Antibody substitutions against tubulin-specific chaperone A

The target was tubulin-specific chaperone A from a percomorph fish, possibly just one domain of it. The site was largely helical, with a hydrophobic patch beside a stretch rich in charged side chains. The binder was an antibody Fv, numbered sequentially along each chain. All structures and binding outcomes here were computed, and none was measured.

Target: MREAVHSGLCLSLPLTTIRLLPVVERRLAKEESTYKTEAKEQEEKIERMKAEAGDEYVIKKQMEVLQESKMMIHDSHRRLVTAHSALVQILETEEDLNESEEYKEAKNILDSLKSVM

Starting design: VH: DVQLQESGPSLVKPSQTLSLTCSVTGDSILLGFWSWIRKFPGNRLEYMGYVLLTPVKDYNPSLKSRISITRDTSKNQYYLDLNSVTTEDTATYYCANYNLQYWGQGTLVTVSA VL: DIVLTQSPATLSVTPGNSVSLSCRASQSIIGFLHWYQQKSHESPRLLIKYASTLLSGIPSRFSGSGSGTDFTLSINSVETEDFGMYFCQQSFISLFTFGGGTKLEIK

Backbone model:
Amino acid sequence: MREAVHSGLCLSLPLTTIRLLPVVERRLAKEESTYKTEAKEQEEKIERMKAEAGDEYVIKKQMEVLQESKMMIHDSHRRLVTAHSALVQILETEEDLNESEEYKEAKNILDSLKSVM
Amino acid sequence: DVQLQESGPSLVKPSQTLSLTCSVTGDSILLGFWSWIRKFPGNRLEYMGYVLLTPVKDYNPSLKSRISITRDTSKNQYYLDLNSVTTEDTATYYCANYNLQYWGQGTLVTVSA
Amino acid sequence: DIVLTQSPATLSVTPGNSVSLSCRASQSIIGFLHWYQQKSHESPRLLIKYASTLLSGIPSRFSGSGSGTDFTLSINSVETEDFGMYFCQQSFISLFTFGGGTKLEIK
């Protein structure tokens, strides 16, 4: 496995990964949440348009936007699960690093996102 | 604009390891998911797998015992290593981002004695 | 594995006419189907994501439809630059797979 050396501080590849995987996981969780909110707003908009007897073509186009948002939720979730699993695995493999601040912070982030999984 | 470019040998002998490099410009590979795909003679495309910060165990099952996809963030490059190649591994190899929107130009690798 | 079956294998068309290319999945992939064009000596180019969403910069003569197991790529008024290979690809499960391709050629 190739390693990176950082200016002024030499971090091992496991510590670098432990520091960065939570960032990836948080970005993916935010992305998924954004698409969920967007999909909910689009569903409400579509229901209002139907209740007001809106233009059928416009409603169809809005439903296509909703379907894309739902598929983006799925894709974001799959990537989130992958990043989550990678973080779990490295924390288990590198348990002797458990005193480092990177490890502690990563564990806290992992625990905070467990319920969303 | 994100650009990817494959590099490596065009000829590899059977039983050796095929090693390819993908160089990425216009974006950092640090936080992304990055893929390898190959196209066999006869136009069959095969997804090989991807890398995130750590080696991902979710490679194509047909390649799992032979494949490793790794990265070097300081060079903004990621790599394909395919062990124990045979003539059936002759293909054009592409690197791409995770959703396969951005592709390298491809590099033909021939496995021949 | 999810097998994608594209038909026809070869489609001959006179420029100006319209065509439809078929992709069928071995199980439902909902709408996680993407279409690519590949011309000789080029890399694949993503045309349509999620069955029907046209990527920016792709001509509006391209369109996609379908859900579940049956998907269609349509090209209205084929132009000479459209000839080449077309592939479908699924992203419903993490092992992405491709169809065998349809060659679009001049009649």

Initially, the heavy-chain loops covered target Leu20, Leu21 and Val24 and reached Arg79 and Thr82, while the light-chain loops lay along target Glu68 to Arg78. Each trial was built on, and compared with, the best design so far, called the incumbent.

Trial 1. Heavy-chain phenylalanine 33 went to tryptophan, heavy-chain proline 55 to leucine, and light-chain serine 94 to aspartate. Phe33 had rested on target Leu28, Arg79 and Thr82, Pro55 had no stable contact, and Ser94 grazed target Arg78. Predicted affinity stood above the starting design's, making this the incumbent. Trp33 kept Arg79 and Thr82, Leu55 reached target Pro14 and Thr17, and Asp94 formed a salt bridge with Arg78. Added packing and charge pairing could both have helped, but their effects were not separated.

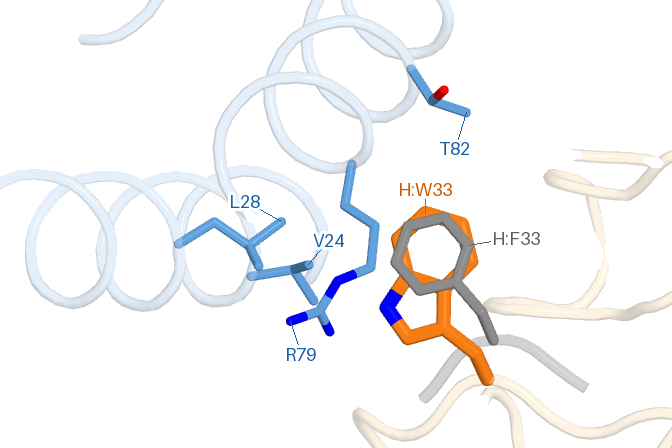
Heavy-chain phenylalanine 33 to tryptophan near target Leu28, Arg79 and Thr82, with the old side chain gray, the new one orange and target residues blue. Only one of the repeated predictions is pictured each time, with dashes for its possible hydrogen bonds; the discussion ignores those that don't recur across predictions.

Trial 2. The heavy-chain substitutions were tryptophan 33 to aspartate, tyrosine 50 to glutamine and valine 56 to histidine. Trp33 had contacted target Arg79 and Thr82, Tyr50 brushed Thr82, and Val56 sat against target Leu21 and Ala86. For this variant, the interface was predicted to bind far worse. No reliable pose emerged, possibly because polar groups replaced so much packing surface at once.

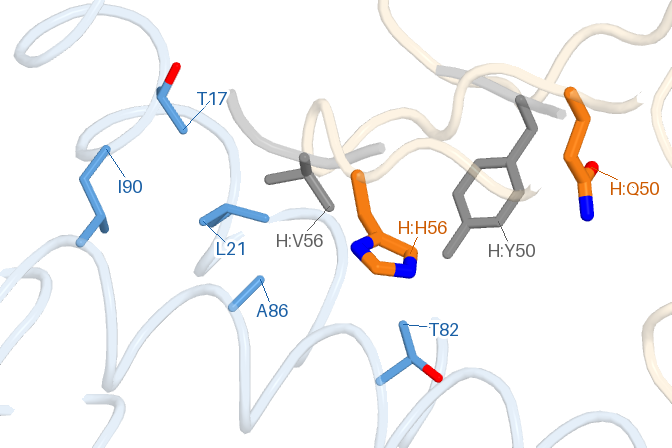
Heavy-chain valine 56 to histidine and tyrosine 50 to glutamine, with target Leu21, Thr82 and Ala86.

Trial 3. Heavy-chain leucine 31 became asparagine and heavy-chain leucine 52 became glycine. Both had touched target Val24, and Leu31 also met target Leu20. Modelled binding suffered badly. The complex could not be placed with confidence, and a likely explanation was that neither replacement could cover the hydrophobic patch as leucine had.

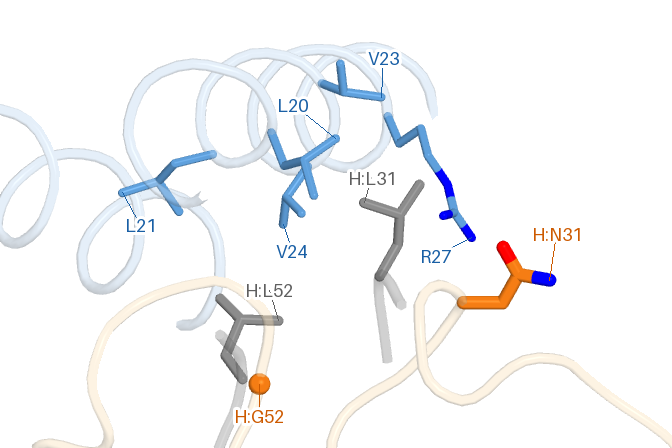
Heavy-chain leucine 31 to asparagine and leucine 52 to glycine, overlaid on the earlier pose near target Leu20 and Val24.

Trial 4. Heavy-chain valine 56 went to glutamine, light-chain glycine 31 to leucine, and light-chain tyrosine 50 to phenylalanine. Val56 had contacted target Leu21 and Ala86, and Gly31 skimmed target Met71. Tyr50 lay on target Met71, Met72 and Asp75, hydrogen bonding to the last. The prediction classed this mutant as strongly affinity-reducing. It had no dependable pose. A polar group at 56 or crowding at 31 might have been responsible, though no single cause was isolated.

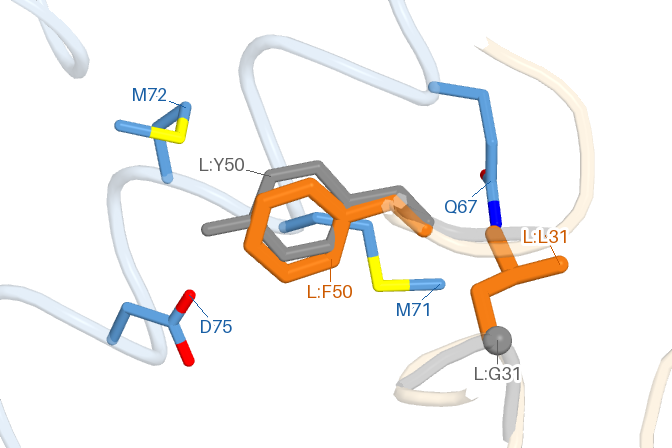
Light-chain tyrosine 50 to phenylalanine and glycine 31 to leucine, overlaid on the earlier pose near target Met71, Met72 and Asp75.

Trial 5. Light-chain phenylalanine 92, in glancing contact with target His74 and Arg78, became proline. Put simply, the binder was expected to stick about as tightly as before, and the incumbent stayed. Pro92 settled against Arg78, suggesting that the aromatic ring had contributed little that proline could not replace.

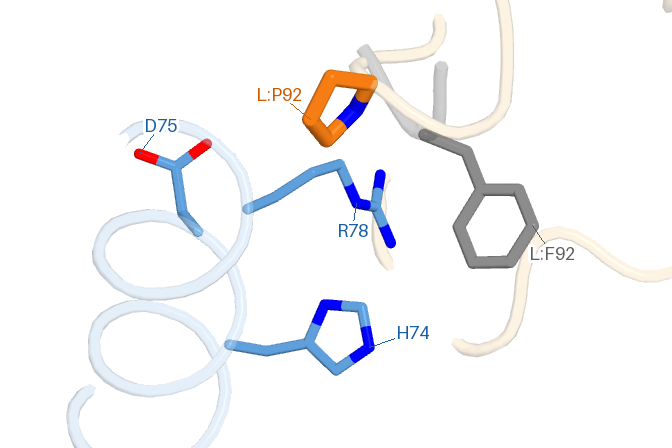
Light-chain phenylalanine 92 to proline beside target His74, Asp75 and Arg78.

Trial 6. Heavy-chain leucine 53 went to isoleucine and light-chain tyrosine 50 to glutamate. Leu53 had covered target Thr17, Leu20 and Leu21, while Tyr50 met target Met71, Met72 and Asp75. Computed affinity fell below the incumbent's. The antibody adopted a different pose, with Ile53 on target Val65 and Glu50 salt-bridged to target Arg78. Repulsion from Asp75 may have disfavored the original pose, although the isoleucine could also have contributed.

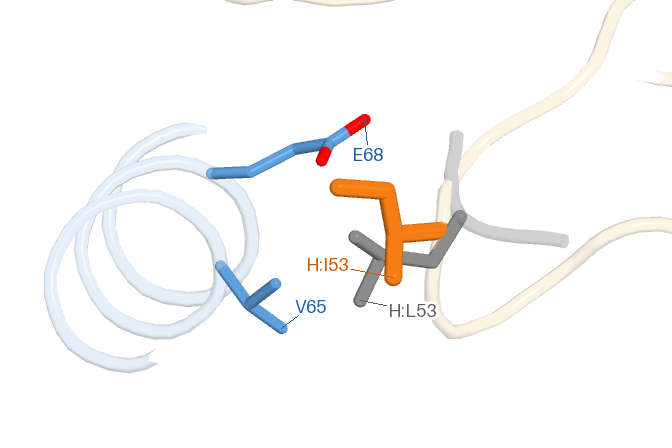
Heavy-chain leucine 53 to isoleucine near target Val65 and Glu68, with the old binder overlaid on the new pose.

Trial 7. Heavy-chain leucine 53 became proline and light-chain phenylalanine 32 became methionine. Leu53 had lain on target Thr17, Leu20 and Leu21, and Phe32 on target Met71, His74 and Asp75. This variant's modelled interface bound much worse. No trustworthy pose was found. Proline may have bent the loop and given up leucine's packing, but the methionine was not tested separately.

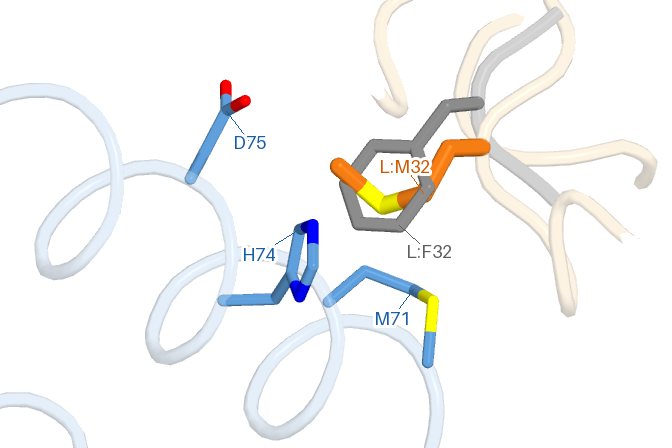
Light-chain phenylalanine 32 to methionine beside target Met71, His74 and Asp75.

Trial 8. Heavy-chain threonine 54, which touched target Leu13, went to proline. Predicted binding improved, and this became the incumbent. Pro54 nestled against target Glu3, Leu13 and Thr16. Heavy-chain Leu55 gained a backbone hydrogen bond to target Thr17, and heavy-chain framework Arg71 gained a salt bridge with Glu3. The ring probably added nonpolar contact while holding the loop in a useful shape.

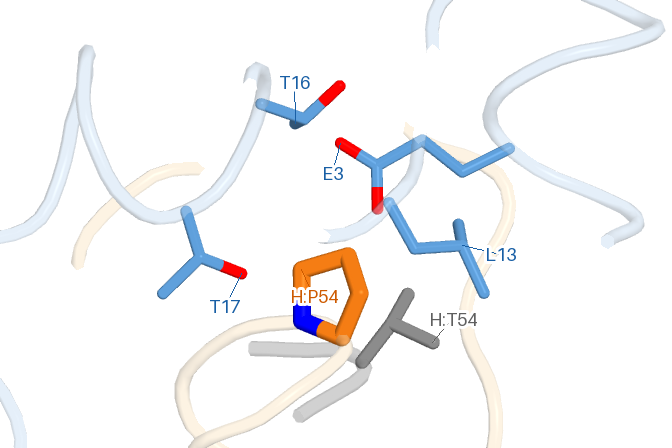
Heavy-chain threonine 54 to proline among target Glu3, Leu13, Thr16 and Thr17.

Trial 9. Heavy-chain leucine 55 became phenylalanine. The leucine had contacted target Pro14 and Thr17, with a backbone hydrogen bond to the latter. The mutant was computed to be roughly affinity-neutral and was not kept. Phe55 retained Pro14 and reached target Leu13 and Ile90 but left Thr17, apparently an even trade.

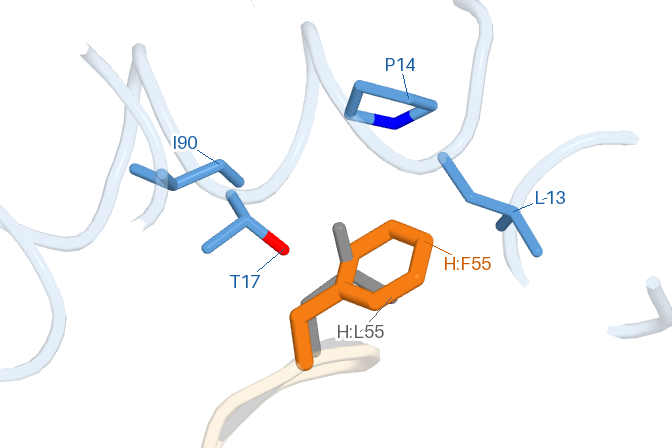
Heavy-chain leucine 55 to phenylalanine among target Leu13, Pro14, Thr17 and Ile90.

Trial 10. Heavy-chain tyrosine 50, which only brushed target Thr82, went to serine. This was predicted to make the binder stick less tightly. Ser50 made no lasting contact. Despite some new packing elsewhere, heavy-chain Trp33 lost target Arg79 and Thr82, and heavy-chain Pro54 lost target Glu3. The tyrosine had probably been supporting neighboring binder residues, a role its own slight contact did not reveal.

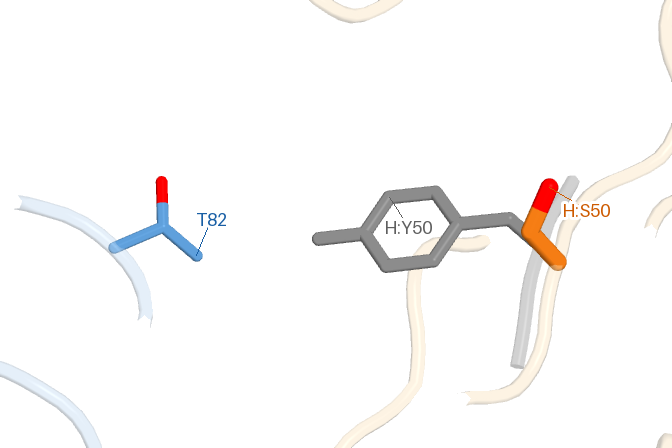
Heavy-chain tyrosine 50 to serine near target Thr82.

Trial 11. Heavy-chain leucine 52 became tyrosine and light-chain aspartate 94 reverted to serine. Leu52 had touched target Val24, and Asp94 had paired with target Arg78. Expected affinity stood far below the incumbent's. Tyr52 still met Val24, but Ser94 only grazed Arg78. Light-chain Phe32 and Tyr50 lost target Asp75, which heavy-chain Tyr98 picked up. The missing salt bridge, a shift forced by the larger ring, or both could have caused the drop.

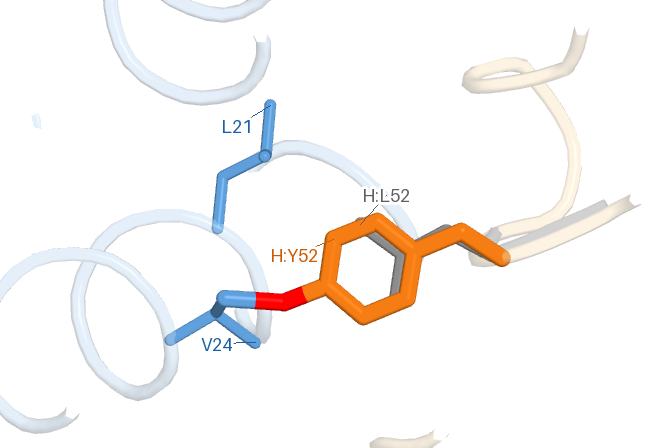
Heavy-chain leucine 52 to tyrosine beside target Leu21 and Val24.

Trial 12. Light-chain tyrosine 50 went to tryptophan. The tyrosine had spanned target Glu68, Met71, Met72 and Asp75, hydrogen bonding to Asp75. The variant's computed interface bound much the same, so the incumbent stayed. Trp50 kept all but Asp75, suggesting that aromatic packing mattered more than the hydrogen bond.

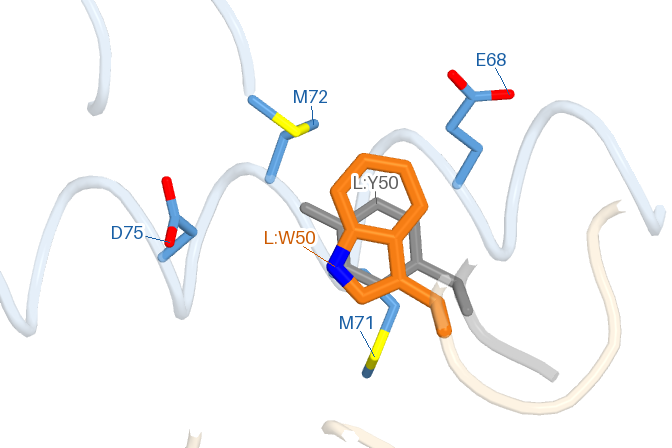
Light-chain tyrosine 50 to tryptophan with target Glu68, Met71, Met72 and Asp75.

Trial 13. Heavy-chain leucine 55 became phenylalanine and heavy-chain tyrosine 98 became isoleucine. Leu55 had met target Pro14 and Thr17, while Tyr98 lay against target Arg79 and hydrogen bonded to target Arg78. Predicted binding was essentially unaffected, and neither was kept. Phe55 spread onto target Leu13 and Ile90, and Ile98 merely skimmed Arg79. A new salt bridge from light-chain Asp94 to Arg79 may have offset the lost tyrosine contacts.

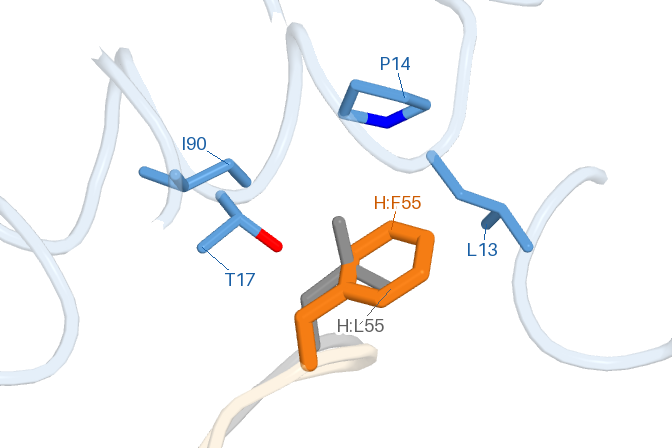
Heavy-chain leucine 55 to phenylalanine with target Leu13, Pro14, Thr17 and Ile90.

Trial 14. Heavy-chain proline 54 went to tryptophan and light-chain tyrosine 50 to arginine. Pro54 had touched target Glu3, Leu13 and Thr16, and Tyr50 target Glu68, Met71, Met72 and Asp75. The model classed the mutant as sharply affinity-reducing. No convincing pose remained, although arginine might have seemed suited to the nearby acids. Bulk at 54 or loss of the ring at 50 could each have been the cause.

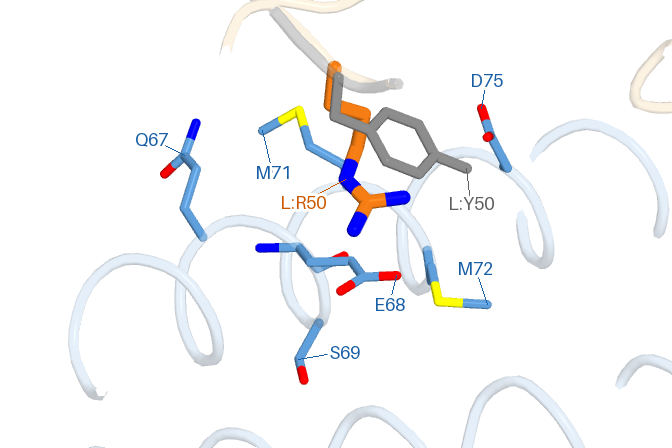
Light-chain tyrosine 50 to arginine, overlaid on the earlier pose near target Glu68, Met71, Met72 and Asp75.

Trial 15. Heavy-chain leucine 52 became threonine and heavy-chain leucine 55 became isoleucine. Leu52 had contacted target Val24, and Leu55 target Pro14 and Thr17. In short, the binder was expected to hold less tightly. Thr52 had no steady partner, while Ile55 kept Thr17 and reached target Ile90 but lost Pro14 and the backbone hydrogen bond. Heavy-chain Leu53 and Val56 also shed contacts, so the beta-branched pair may have fitted this loop poorly.

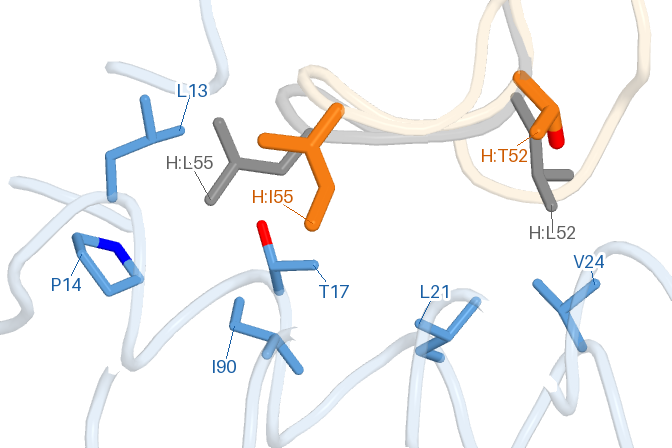
Heavy-chain leucine 55 to isoleucine and leucine 52 to threonine, with target Pro14, Thr17, Val24 and Ile90.

Trial 16. Light-chain tyrosine 50, lying on target Glu68, Met71, Met72 and Asp75, went to phenylalanine. Modelled affinity stood about level with that of the incumbent, which stayed. Phe50 kept only the methionines, so the hydroxyl appeared dispensable. This also pointed toward the other substitutions as the trouble in trial 4.

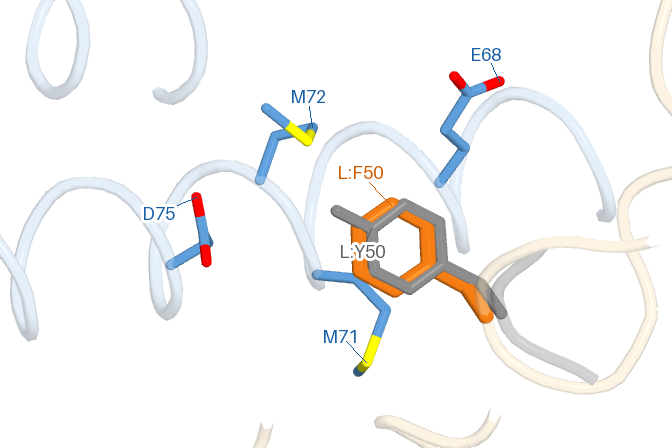
Light-chain tyrosine 50 to phenylalanine with target Glu68, Met71, Met72 and Asp75.

Trial 17. Heavy-chain leucine 31 and tyrosine 50 both became aspartate, and light-chain aspartate 94 became serine. They had respectively touched target Val24, brushed target Thr82 and paired with target Arg78. This interface was predicted to bind far worse. No credible pose was obtained. Charge beside the hydrophobic patch, lost aromatic support and the missing salt bridge were all plausible contributors.

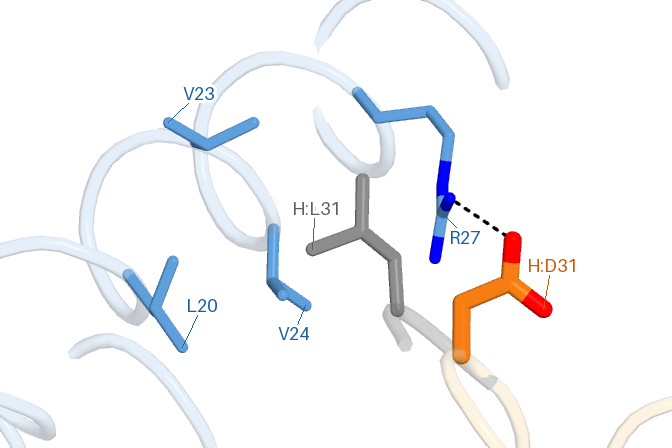
Heavy-chain leucine 31 to aspartate near target Leu20, Val23, Val24 and Arg27.

Trial 18. Light-chain phenylalanine 32 went to glycine and light-chain isoleucine 93 to threonine. Phe32 had rested on target Met71, His74 and Asp75, while Ile93 grazed target Arg78. Computed binding improved, and the pair was carried forward. Gly32 only skimmed Met71, and Thr93 still only grazed Arg78, so their own contacts did not explain the gain. Light-chain Ser52, however, reached target Glu64, and light-chain Thr53 packed against and hydrogen bonded to target Glu68. Removing the ring may have let the light chain settle closer, though neither substitution was tested alone.

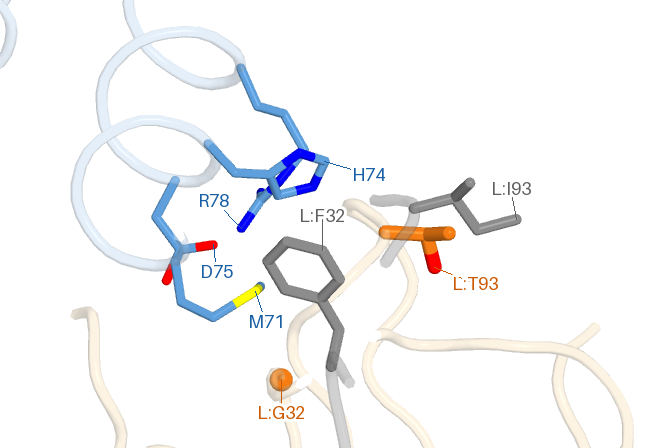
Light-chain phenylalanine 32 to glycine and isoleucine 93 to threonine, with target Met71, His74, Asp75 and Arg78.

The best design overall came from trial 18, with a confidently modelled interface and predicted binding far better than at the start. It carried new heavy-chain residues Trp33, Pro54 and Leu55, and new light-chain residues Gly32, Thr93 and Asp94.

Final design: VH: DVQLQESGPSLVKPSQTLSLTCSVTGDSILLGWWSWIRKFPGNRLEYMGYVLLPLVKDYNPSLKSRISITRDTSKNQYYLDLNSVTTEDTATYYCANYNLQYWGQGTLVTVSA VL: DIVLTQSPATLSVTPGNSVSLSCRASQSIIGGLHWYQQKSHESPRLLIKYASTLLSGIPSRFSGSGSGTDFTLSINSVETEDFGMYFCQQSFTDLFTFGGGTKLEIK

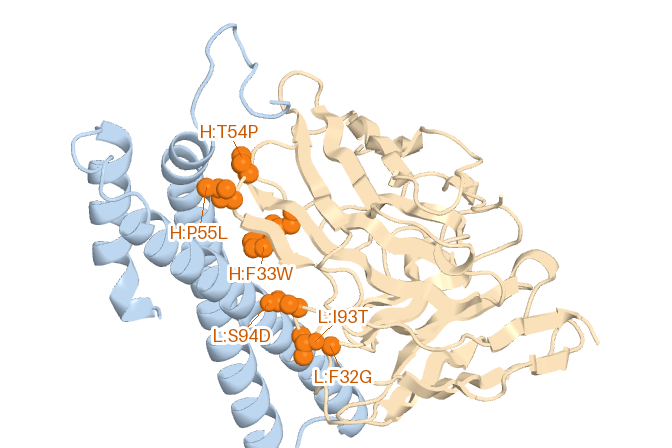
The whole final complex, with the target pale blue, the binder pale orange and side chains that differ from the start as orange spheres.

The predictions favored nonpolar heavy-chain side chains over the target surface from Leu13 to Val24: leucines at 31, 52 and 53, proline at 54, leucine or phenylalanine at 55, and valine at 56. Heavy-chain Trp33 covered target Arg79 and Thr82, apparently supported by heavy-chain Tyr50. The final model also placed heavy-chain framework residues against target Arg2 and Glu3, including salt bridges from Asp81 and Arg71 respectively, though those framework positions were never varied.

On the light-chain side, the predictions favored an aromatic ring at 50 over target Met71 and Met72, aspartate at 94 facing target Arg78, and Gly32 together with Thr93. Light-chain Lys49 and Thr53 supplied polar partners for target Glu68. They argued against shrinking heavy-chain Tyr50 to serine. On the weaker evidence of combined substitutions, they also disfavored polar or charged replacements over the hydrophobic patch, either charge at light-chain 50, and giving up the aspartate at light-chain 94.